Student: The target is an isochorismatase-like domain-containing protein from Gammaproteobacteria: MTLIDRHRTSVLFIDMQERLVPEVELGDLFASMCERLMAWLGDQQGGVVVTEHCVDKLGNTVFEVPKTATRLDKTAFSAIKQHSVQVVAPQRQVIVLGMESHVCVFQTVMDLLDAGKQVFVVSDLVASRDPIDKTVALARMQATGAVIVTIEMVLFEWVRNASDESFGSMLKLVKHLRQKKNANS

The starting binder is a nanobody, numbered sequentially along its chain: QVQLVESGGGSVQAGGSLRLSCAASGQTSSLKAVGWFRQAPGKEREGVAALSIFAGLAYYADSVKGRFTVSLDNAKNTVYLQMNSLKPEDTALYYCAASSKFFSGYLSAEKYDYWGQGTQVTVSA

Here is the predicted structure of the unmutated complex.
């Protein structure tokens, strides 16, 4: 088990869609934090994958997805049951966020672990309509070998040195996320 | 239940600048995005610039990148479009729009719930 290495990491945004996001507690905050992370990653490197479940029923992703990101639609709950692991998560490390924690996130994480990936689940960027479903899903994913992290752990592991050229923009993002969380607590 | 009123349009020579304003009133705390759109005679309405309010991120059409800047003054509930280095091709009726929903495609007019009446911008050669 190693720290997140930005050069060997895929970032997977699962099902953050128009008809799902409003159903979770603090969905506005959740969506805005994911949008900021997506935009920041677009400035750093490609390797972002976005899934959308049953688009005709659930709508599209609730924030701008850069052209460099890979967009995948699906009807299976696990993204890997319908798209190859090389398309969904080409890198050895996979950061997973989105919804619902206990459905598409859960089944995708279990399949990624089974495929030999090192999976990091961002606990403050996954959501379920019922908080108990999120709690139980995170516990089961961790027990199976997923690494449970927070967004700040992701960002500081991504940028490991205050002298890194990305540190300034990362710190601005961290401050923004903290301010948004405080305003909504 | 949001009302949008544009102002600041007018005539200017190519290379000039204008600043459009869009005053928002009503239930503005529910807004997720605001955008500027334009429609020239005989053309479809097109997205120019948009702001994701909660994320604080701006998005621009390729044709205006580097020349136009969108911003928000929360205290005044006013959205601005600063237009620099104006070209005759920028001549259009400019609309302010807002949405209370999260969505992708901030420059897609079909995604917006609330619309202003528009303000004319004319750029002479």

Where do they meet?

Tutor: The target offers a helical surface including D28, A31, S32, E35, R36 and K180, alongside loop residues E18 and T61 to E64. The binder's CDR2 lies against the helices, CDR3 follows the loop, and K32 in CDR1 forms a salt bridge with target D28. All structures and binding outcomes here come from computation, with nothing measured.

Student: The binder's G105, in CDR3, hydrogen-bonds through its backbone to target E64. What does G105K do?

Tutor: Predicted binding is reduced. Lysine keeps that bond but forms no salt bridge, and binder S104 loses its backbone bond to target T61. A side chain here may disturb the loop's fit.

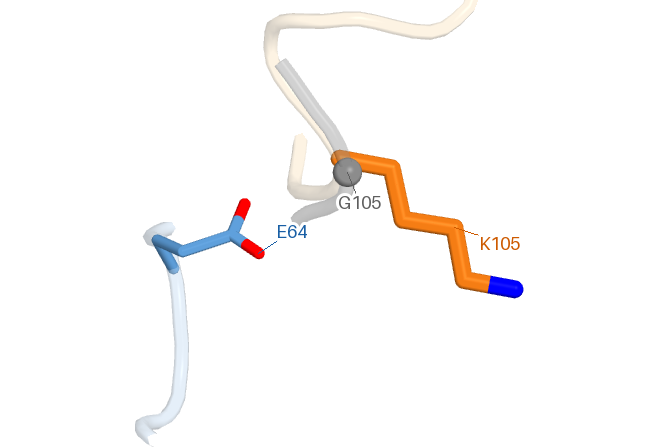
G105K beside target E64, with the old side chain gray, the new one orange and target residues blue. Here and below, any dashes link polar atoms that lie close in one sampled model; some don't hold up in repeat predictions, and the text doesn't count them.

Student: Binder F103, also in CDR3, pairs its backbone with target V62 and F63. How about F103W?

Tutor: It comes out behind in the prediction. Tryptophan only grazes those residues, and binder A55 loses contact with target R36. The larger ring probably pushes the backbones out of alignment.

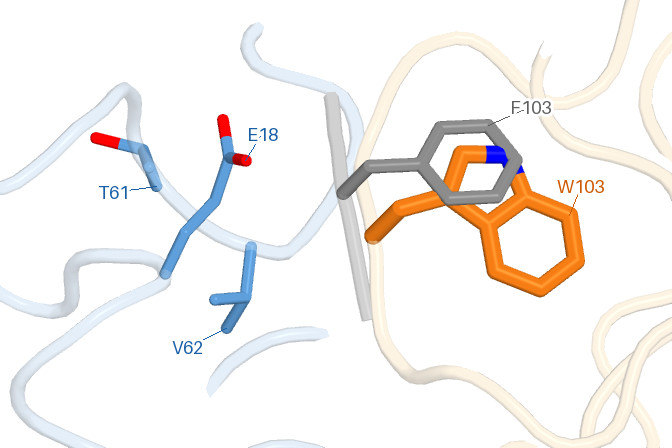
F103W with target E18, T61 and V62.

Student: K111S changes the CDR3 lysine that forms a salt bridge with target E18. What happens?

Tutor: The mutation is computed to be unfavorable. Serine makes no lasting target contact. Binder F102 gains contact with target V21 and P22, but the backbone bonds from binder F103 to target V62 and binder S104 to target T61 disappear. The charge pair may help hold CDR3 in place.

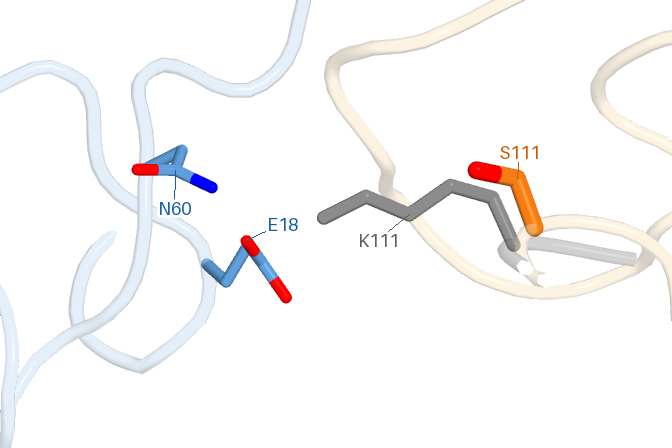
K111S near target E18 and N60.

Student: Back at binder F103, with its backbone bonds to target V62 and F63, what about F103L?

Tutor: Predicted binding is weaker. Leucine keeps only the bond to V62, while binder A55 loses target R36 and binder S104 loses its bond to target T61. With both larger and smaller replacements behind, phenylalanine's shape seems to help position the backbone.

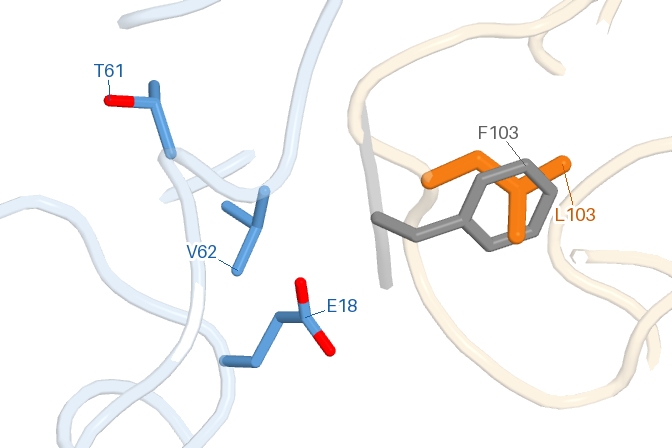
F103L with target E18, T61 and V62.

Student: Y59F and S104N come together. Binder Y59, in CDR2, hydrogen-bonds to target E35 and rests against E64, while binder S104 bonds to the backbone of target T61 and F63. How does this design fare?

Tutor: It comes out far behind in the prediction, with no reliable placement on the target. Phenylalanine lacks the hydroxyl that can bond to E35, and asparagine adds bulk beside the target loop. Either could be responsible.

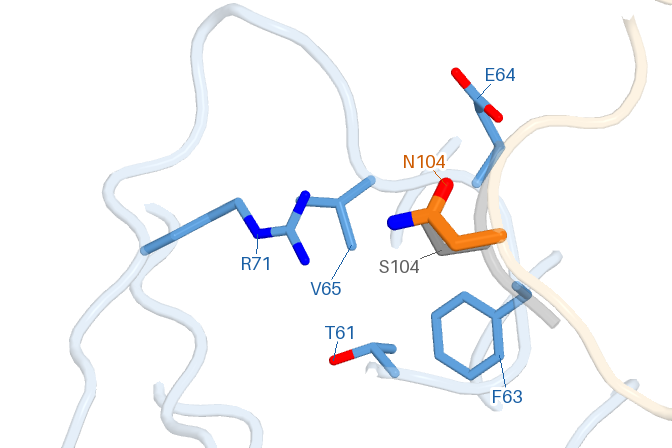
S104N with target T61, F63, E64, V65 and R71.

Student: Binder L57, in CDR2, lies against target E35 and R36. What comes of L57N?

Tutor: Predicted binding is greatly reduced, and the complex has no dependable arrangement. Those charged target residues also have nonpolar stems, which leucine probably covers better than a small polar amide can.

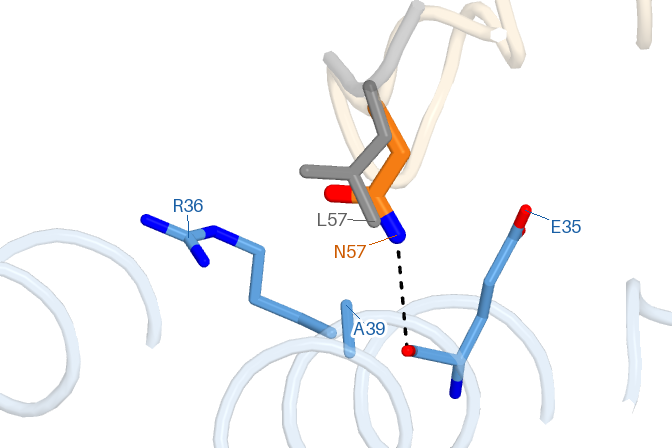
L57N with target E35, R36 and A39.

Student: And F102G? That CDR3 ring touches target D28, A31 and V62.

Tutor: It is computed to be strongly unfavorable, leaving the binder's position uncertain. Glycine likely empties a space between the target's helix and loop, and it may loosen CDR3 too.

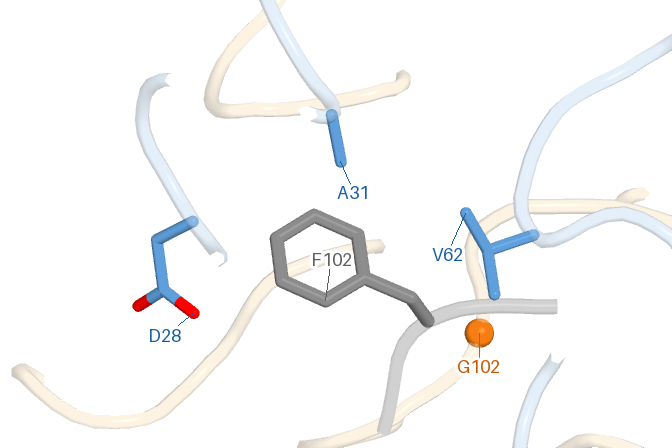
F102G, laid onto the earlier design's pose, with target D28, A31 and V62.

Student: What about S52G with S104L? Binder S52, in CDR2, hydrogen-bonds to target E35, and binder S104 to the backbone of target T61 and F63.

Tutor: Predicted binding is much weaker, and no trustworthy pose emerges. Both hydroxyls are gone, and leucine may crowd the target loop, but the two effects cannot be separated.

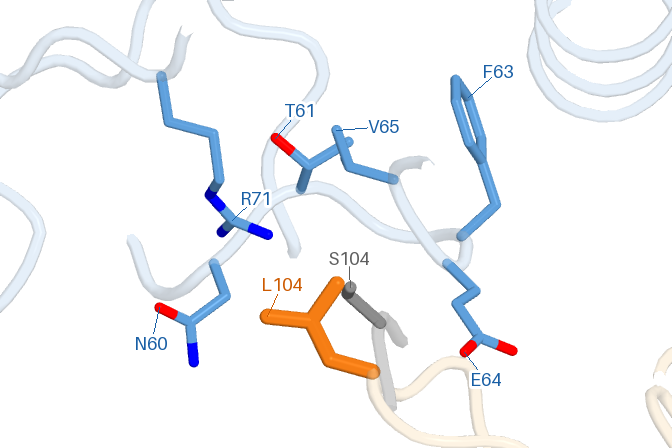
S104L with target N60, T61, F63, E64, V65 and R71.

Student: L57Q and F103E alter the binder's leucine against target E35 and R36 and its phenylalanine paired with target V62 and F63. What is the result?

Tutor: The pair comes out far behind in the prediction, without a settled binding position. Both mutations make a hydrophobic side chain polar, and glutamate may be repelled by target E18. Their shares of the loss are unknown.

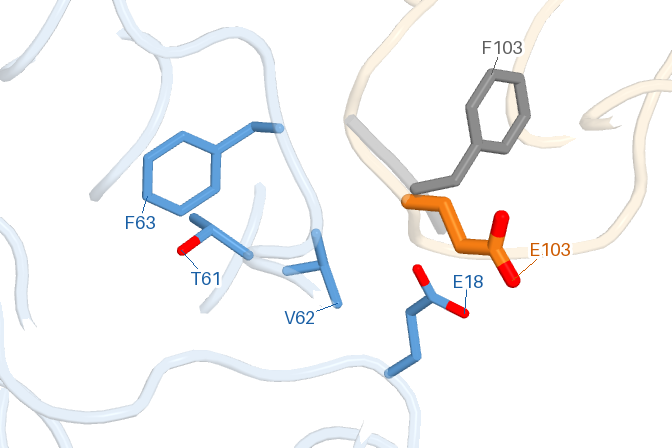
F103E, laid onto the earlier design's pose, with target E18, T61, V62 and F63.

Student: Take S104G alone, at the binder serine bonded to the backbone of target T61 and F63. Where does that land?

Tutor: Predicted binding is improved, making this the running best. Glycine keeps the bond to T61 and gives up the one to F63, while binder Y106 now touches target F63. Removing the side chain may let CDR3 settle closer to the target loop.

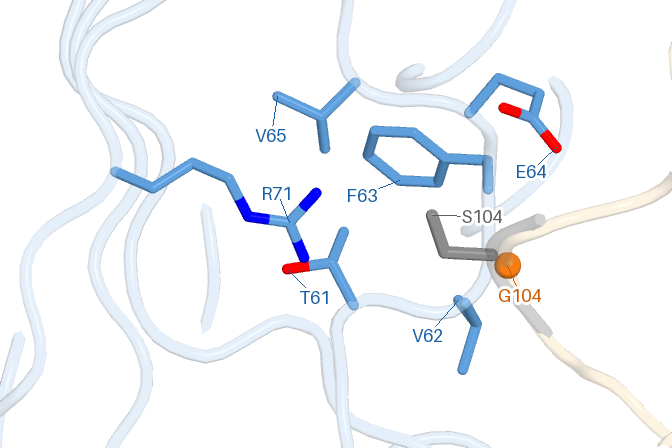
S104G with target T61, V62, F63, E64, V65 and R71.

Student: On that background come I53V and F102V. Binder I53, in CDR2, has no lasting target contact, and binder F102 now touches target V21, P22, D28, A31 and V62. What follows?

Tutor: Together they are computed to be strongly unfavorable. Binder V53 just brushes target K180, binder V102 reaches only target D28 and V62, and binder Y106 loses target F63. Valine may be too short at 102, though I53V could also contribute.

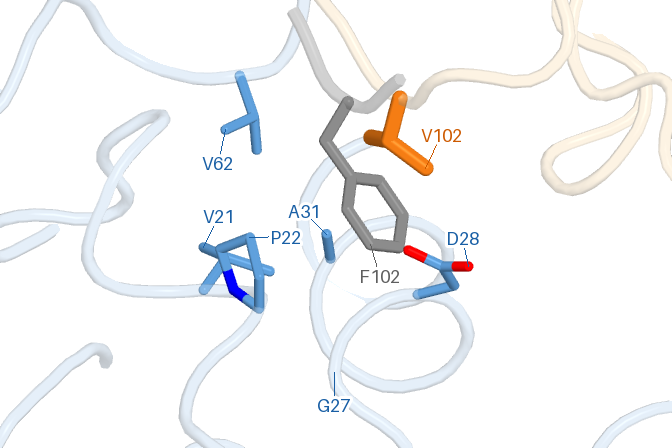
F102V with target V21, P22, G27, D28, A31 and V62.

Student: Binder G104 pairs its backbone with target T61. What does G104R do?

Tutor: Predicted binding is much weaker than for the running best, and the binder cannot be placed reliably. Target E64 is nearby, but there is probably too little room for arginine to exploit that charge.

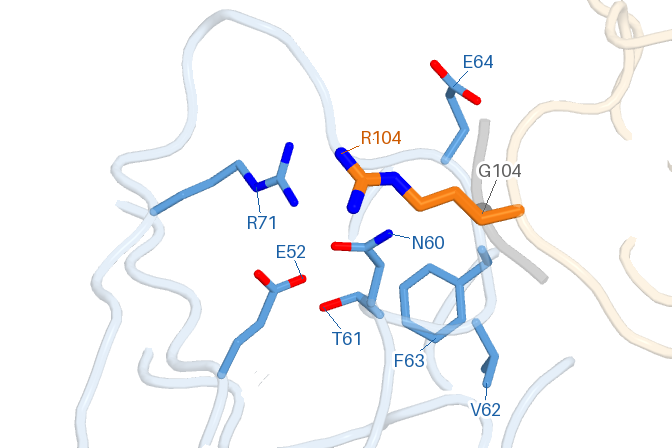
G104R with target E52, N60, T61, V62, F63, E64 and R71.

Student: Consider F102L with Y106I, both in CDR3. Binder F102 touches target V21, P22, D28, A31 and V62. Binder Y106 hydrogen-bonds to target E35, lies against E35, F63 and E64, and bonds to E64 through its backbone.

Tutor: This design comes out ahead in the prediction and becomes the running best. Binder L102 touches target D28 and V62, binder I106 keeps only the contact and backbone bond with target E64, and binder F54 now leans on target K180. The mutated residues lose contacts, so contacts do not readily explain the gain, and neither mutation can take the credit alone.

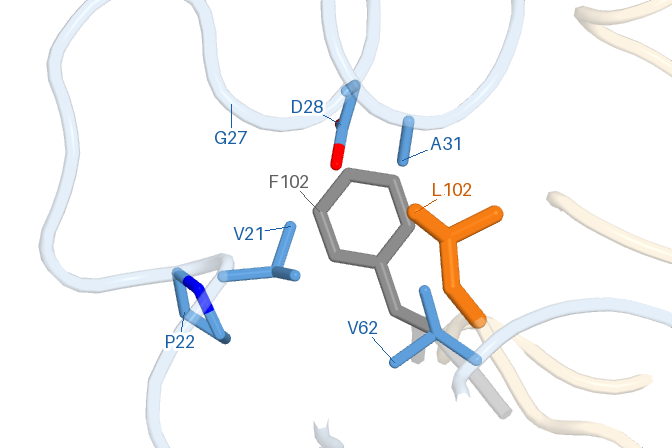
F102L with target V21, P22, G27, D28, A31 and V62.

Student: What if L102F restores the ring, together with L107M? Binder L102 touches target D28 and V62, and binder L107, in CDR3, only skims target E64.

Tutor: Predicted binding is reduced. Phenylalanine adds contact with target V21 and A31, while methionine still just skims E64. Leucine may suit 102 better on this background, but the accompanying mutation leaves that open.

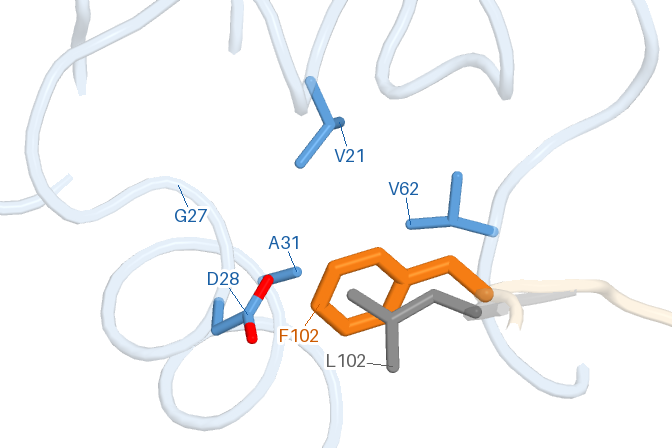
L102F with target V21, G27, D28, A31 and V62.

Student: K111D reverses the charge of the binder lysine paired with target E18. How does it compare?

Tutor: It comes out behind the running best in the prediction. Aspartate makes no persistent target contact. Like serine, it forfeits the salt bridge, which suggests that positive charge is useful here.

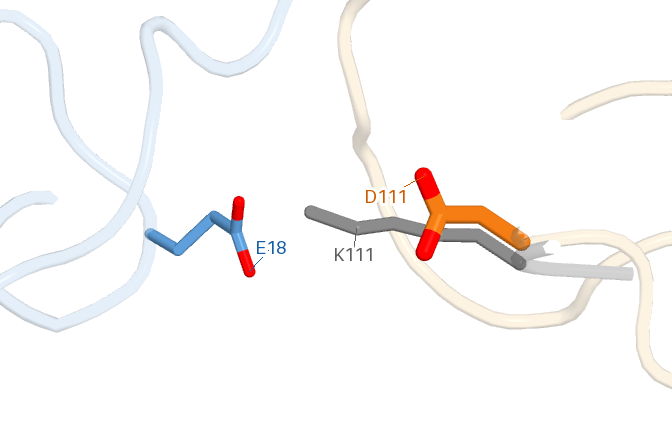
K111D near target E18.

Student: Binder F54, in CDR2, now lies against target D28, L29, S32 and K180, with a backbone bond to K180. What about F54I?

Tutor: The mutation is computed to be favorable, giving a new running best. Isoleucine keeps the backbone bond and sits against target A31 and S32, while binder L102 loses contact with target D28. A compact branched side chain may fit this helix better than a ring.

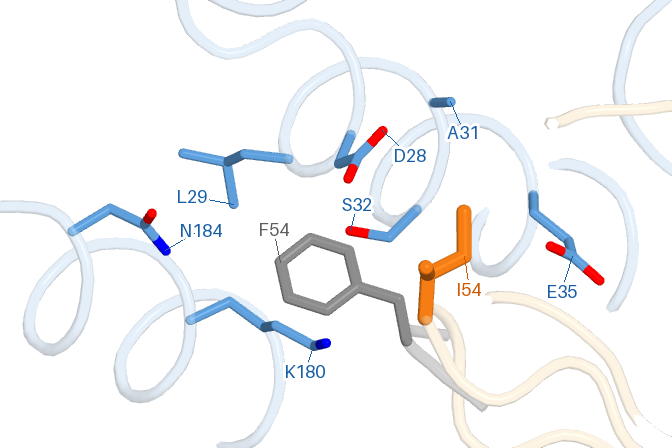
F54I with target D28, L29, A31, S32, E35, K180 and N184.

Student: How does G104V fare, at the binder glycine whose backbone bonds to target T61?

Tutor: Predicted binding is greatly reduced. Valine presses against target N60 and T61 without that bond. Binder D62 gains a salt bridge with target K67, but binder I54 loses target A31. The side chain probably wedges the backbones apart, consistent with the other bulky replacements here.

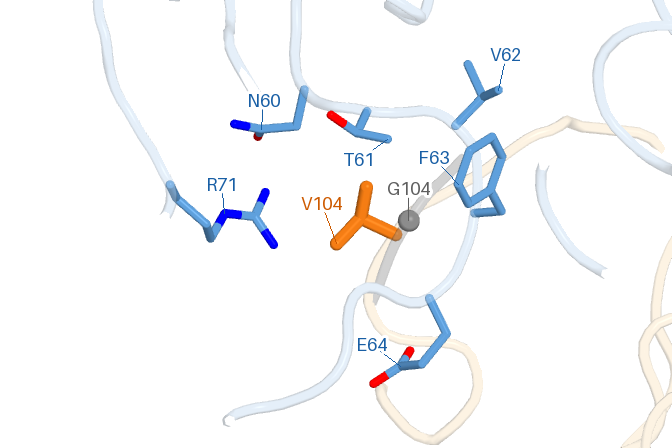
G104V with target N60, T61, V62, F63, E64 and R71.

Student: And S52F with I106L? Binder S52 hydrogen-bonds to target E35, while binder I106 touches target E64 and bonds to it through the backbone.

Tutor: The design comes out far behind in the prediction, with no credible bound arrangement. Phenylalanine cannot replace serine's hydrogen bond and may crowd E35, though leucine's different branching could matter too.

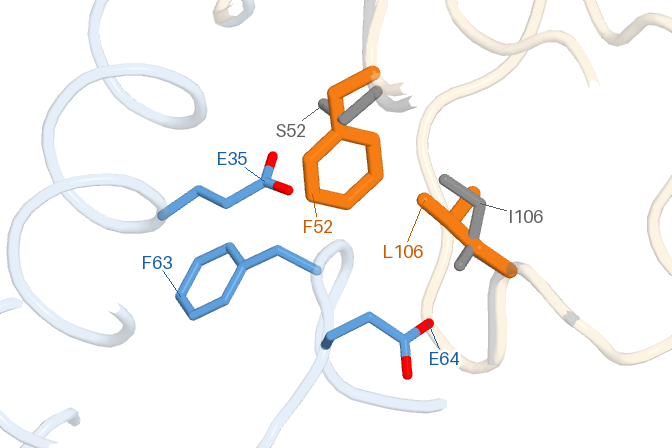
S52F and I106L, laid onto the earlier design's pose, with target E35, F63 and E64.

Student: Which design is best overall?

Tutor: The one carrying F54I, F102L, S104G and Y106I. Its predicted binding is much stronger than the starting nanobody's, and its interface is modelled with confidence. Its sequence is: QVQLVESGGGSVQAGGSLRLSCAASGQTSSLKAVGWFRQAPGKEREGVAALSIIAGLAYYADSVKGRFTVSLDNAKNTVYLQMNSLKPEDTALYYCAASSKLFGGILSAEKYDYWGQGTQVTVSA

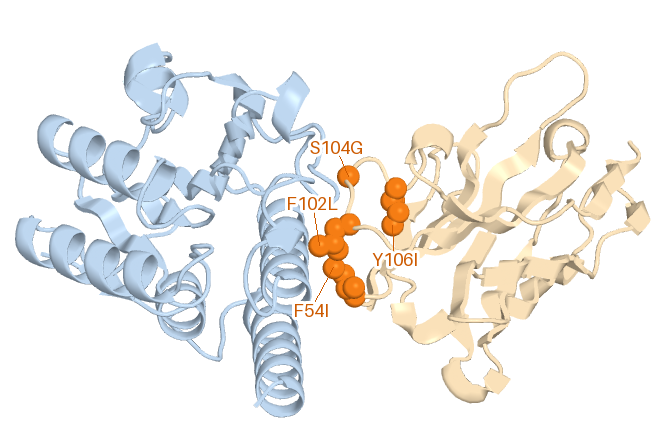
The whole final complex, with the target pale blue, the binder pale orange and side chains that differ from the start as orange spheres.

Student: So what does this target want from a binder?

Tutor: The predictions favor a CDR3 whose backbone lies close along target T61 to E64. That means phenylalanine at binder 103, glycines at 104 and 105, and a positive side chain at 111 facing target E18. Leucine at binder 102 meets target V21 and V62, and isoleucine at 106 meets target E64, although those two are favored only as a pair.

On the helices, the predictions favor hydrophobic side chains: isoleucine at binder 54 against target A31 and S32, and leucine at 57 against target E35 and R36. The best design also keeps the hydroxyls of binder S52 and Y59 on target E35, binder A55 against target R36, and binder K32 paired with target D28, though none is tested alone.

They argue against bulk at binder 104, stripping the side chain from 102, making 57 polar, or losing the charge at 111. Here, modelled binding seems to depend more on close fit than on extra contacts.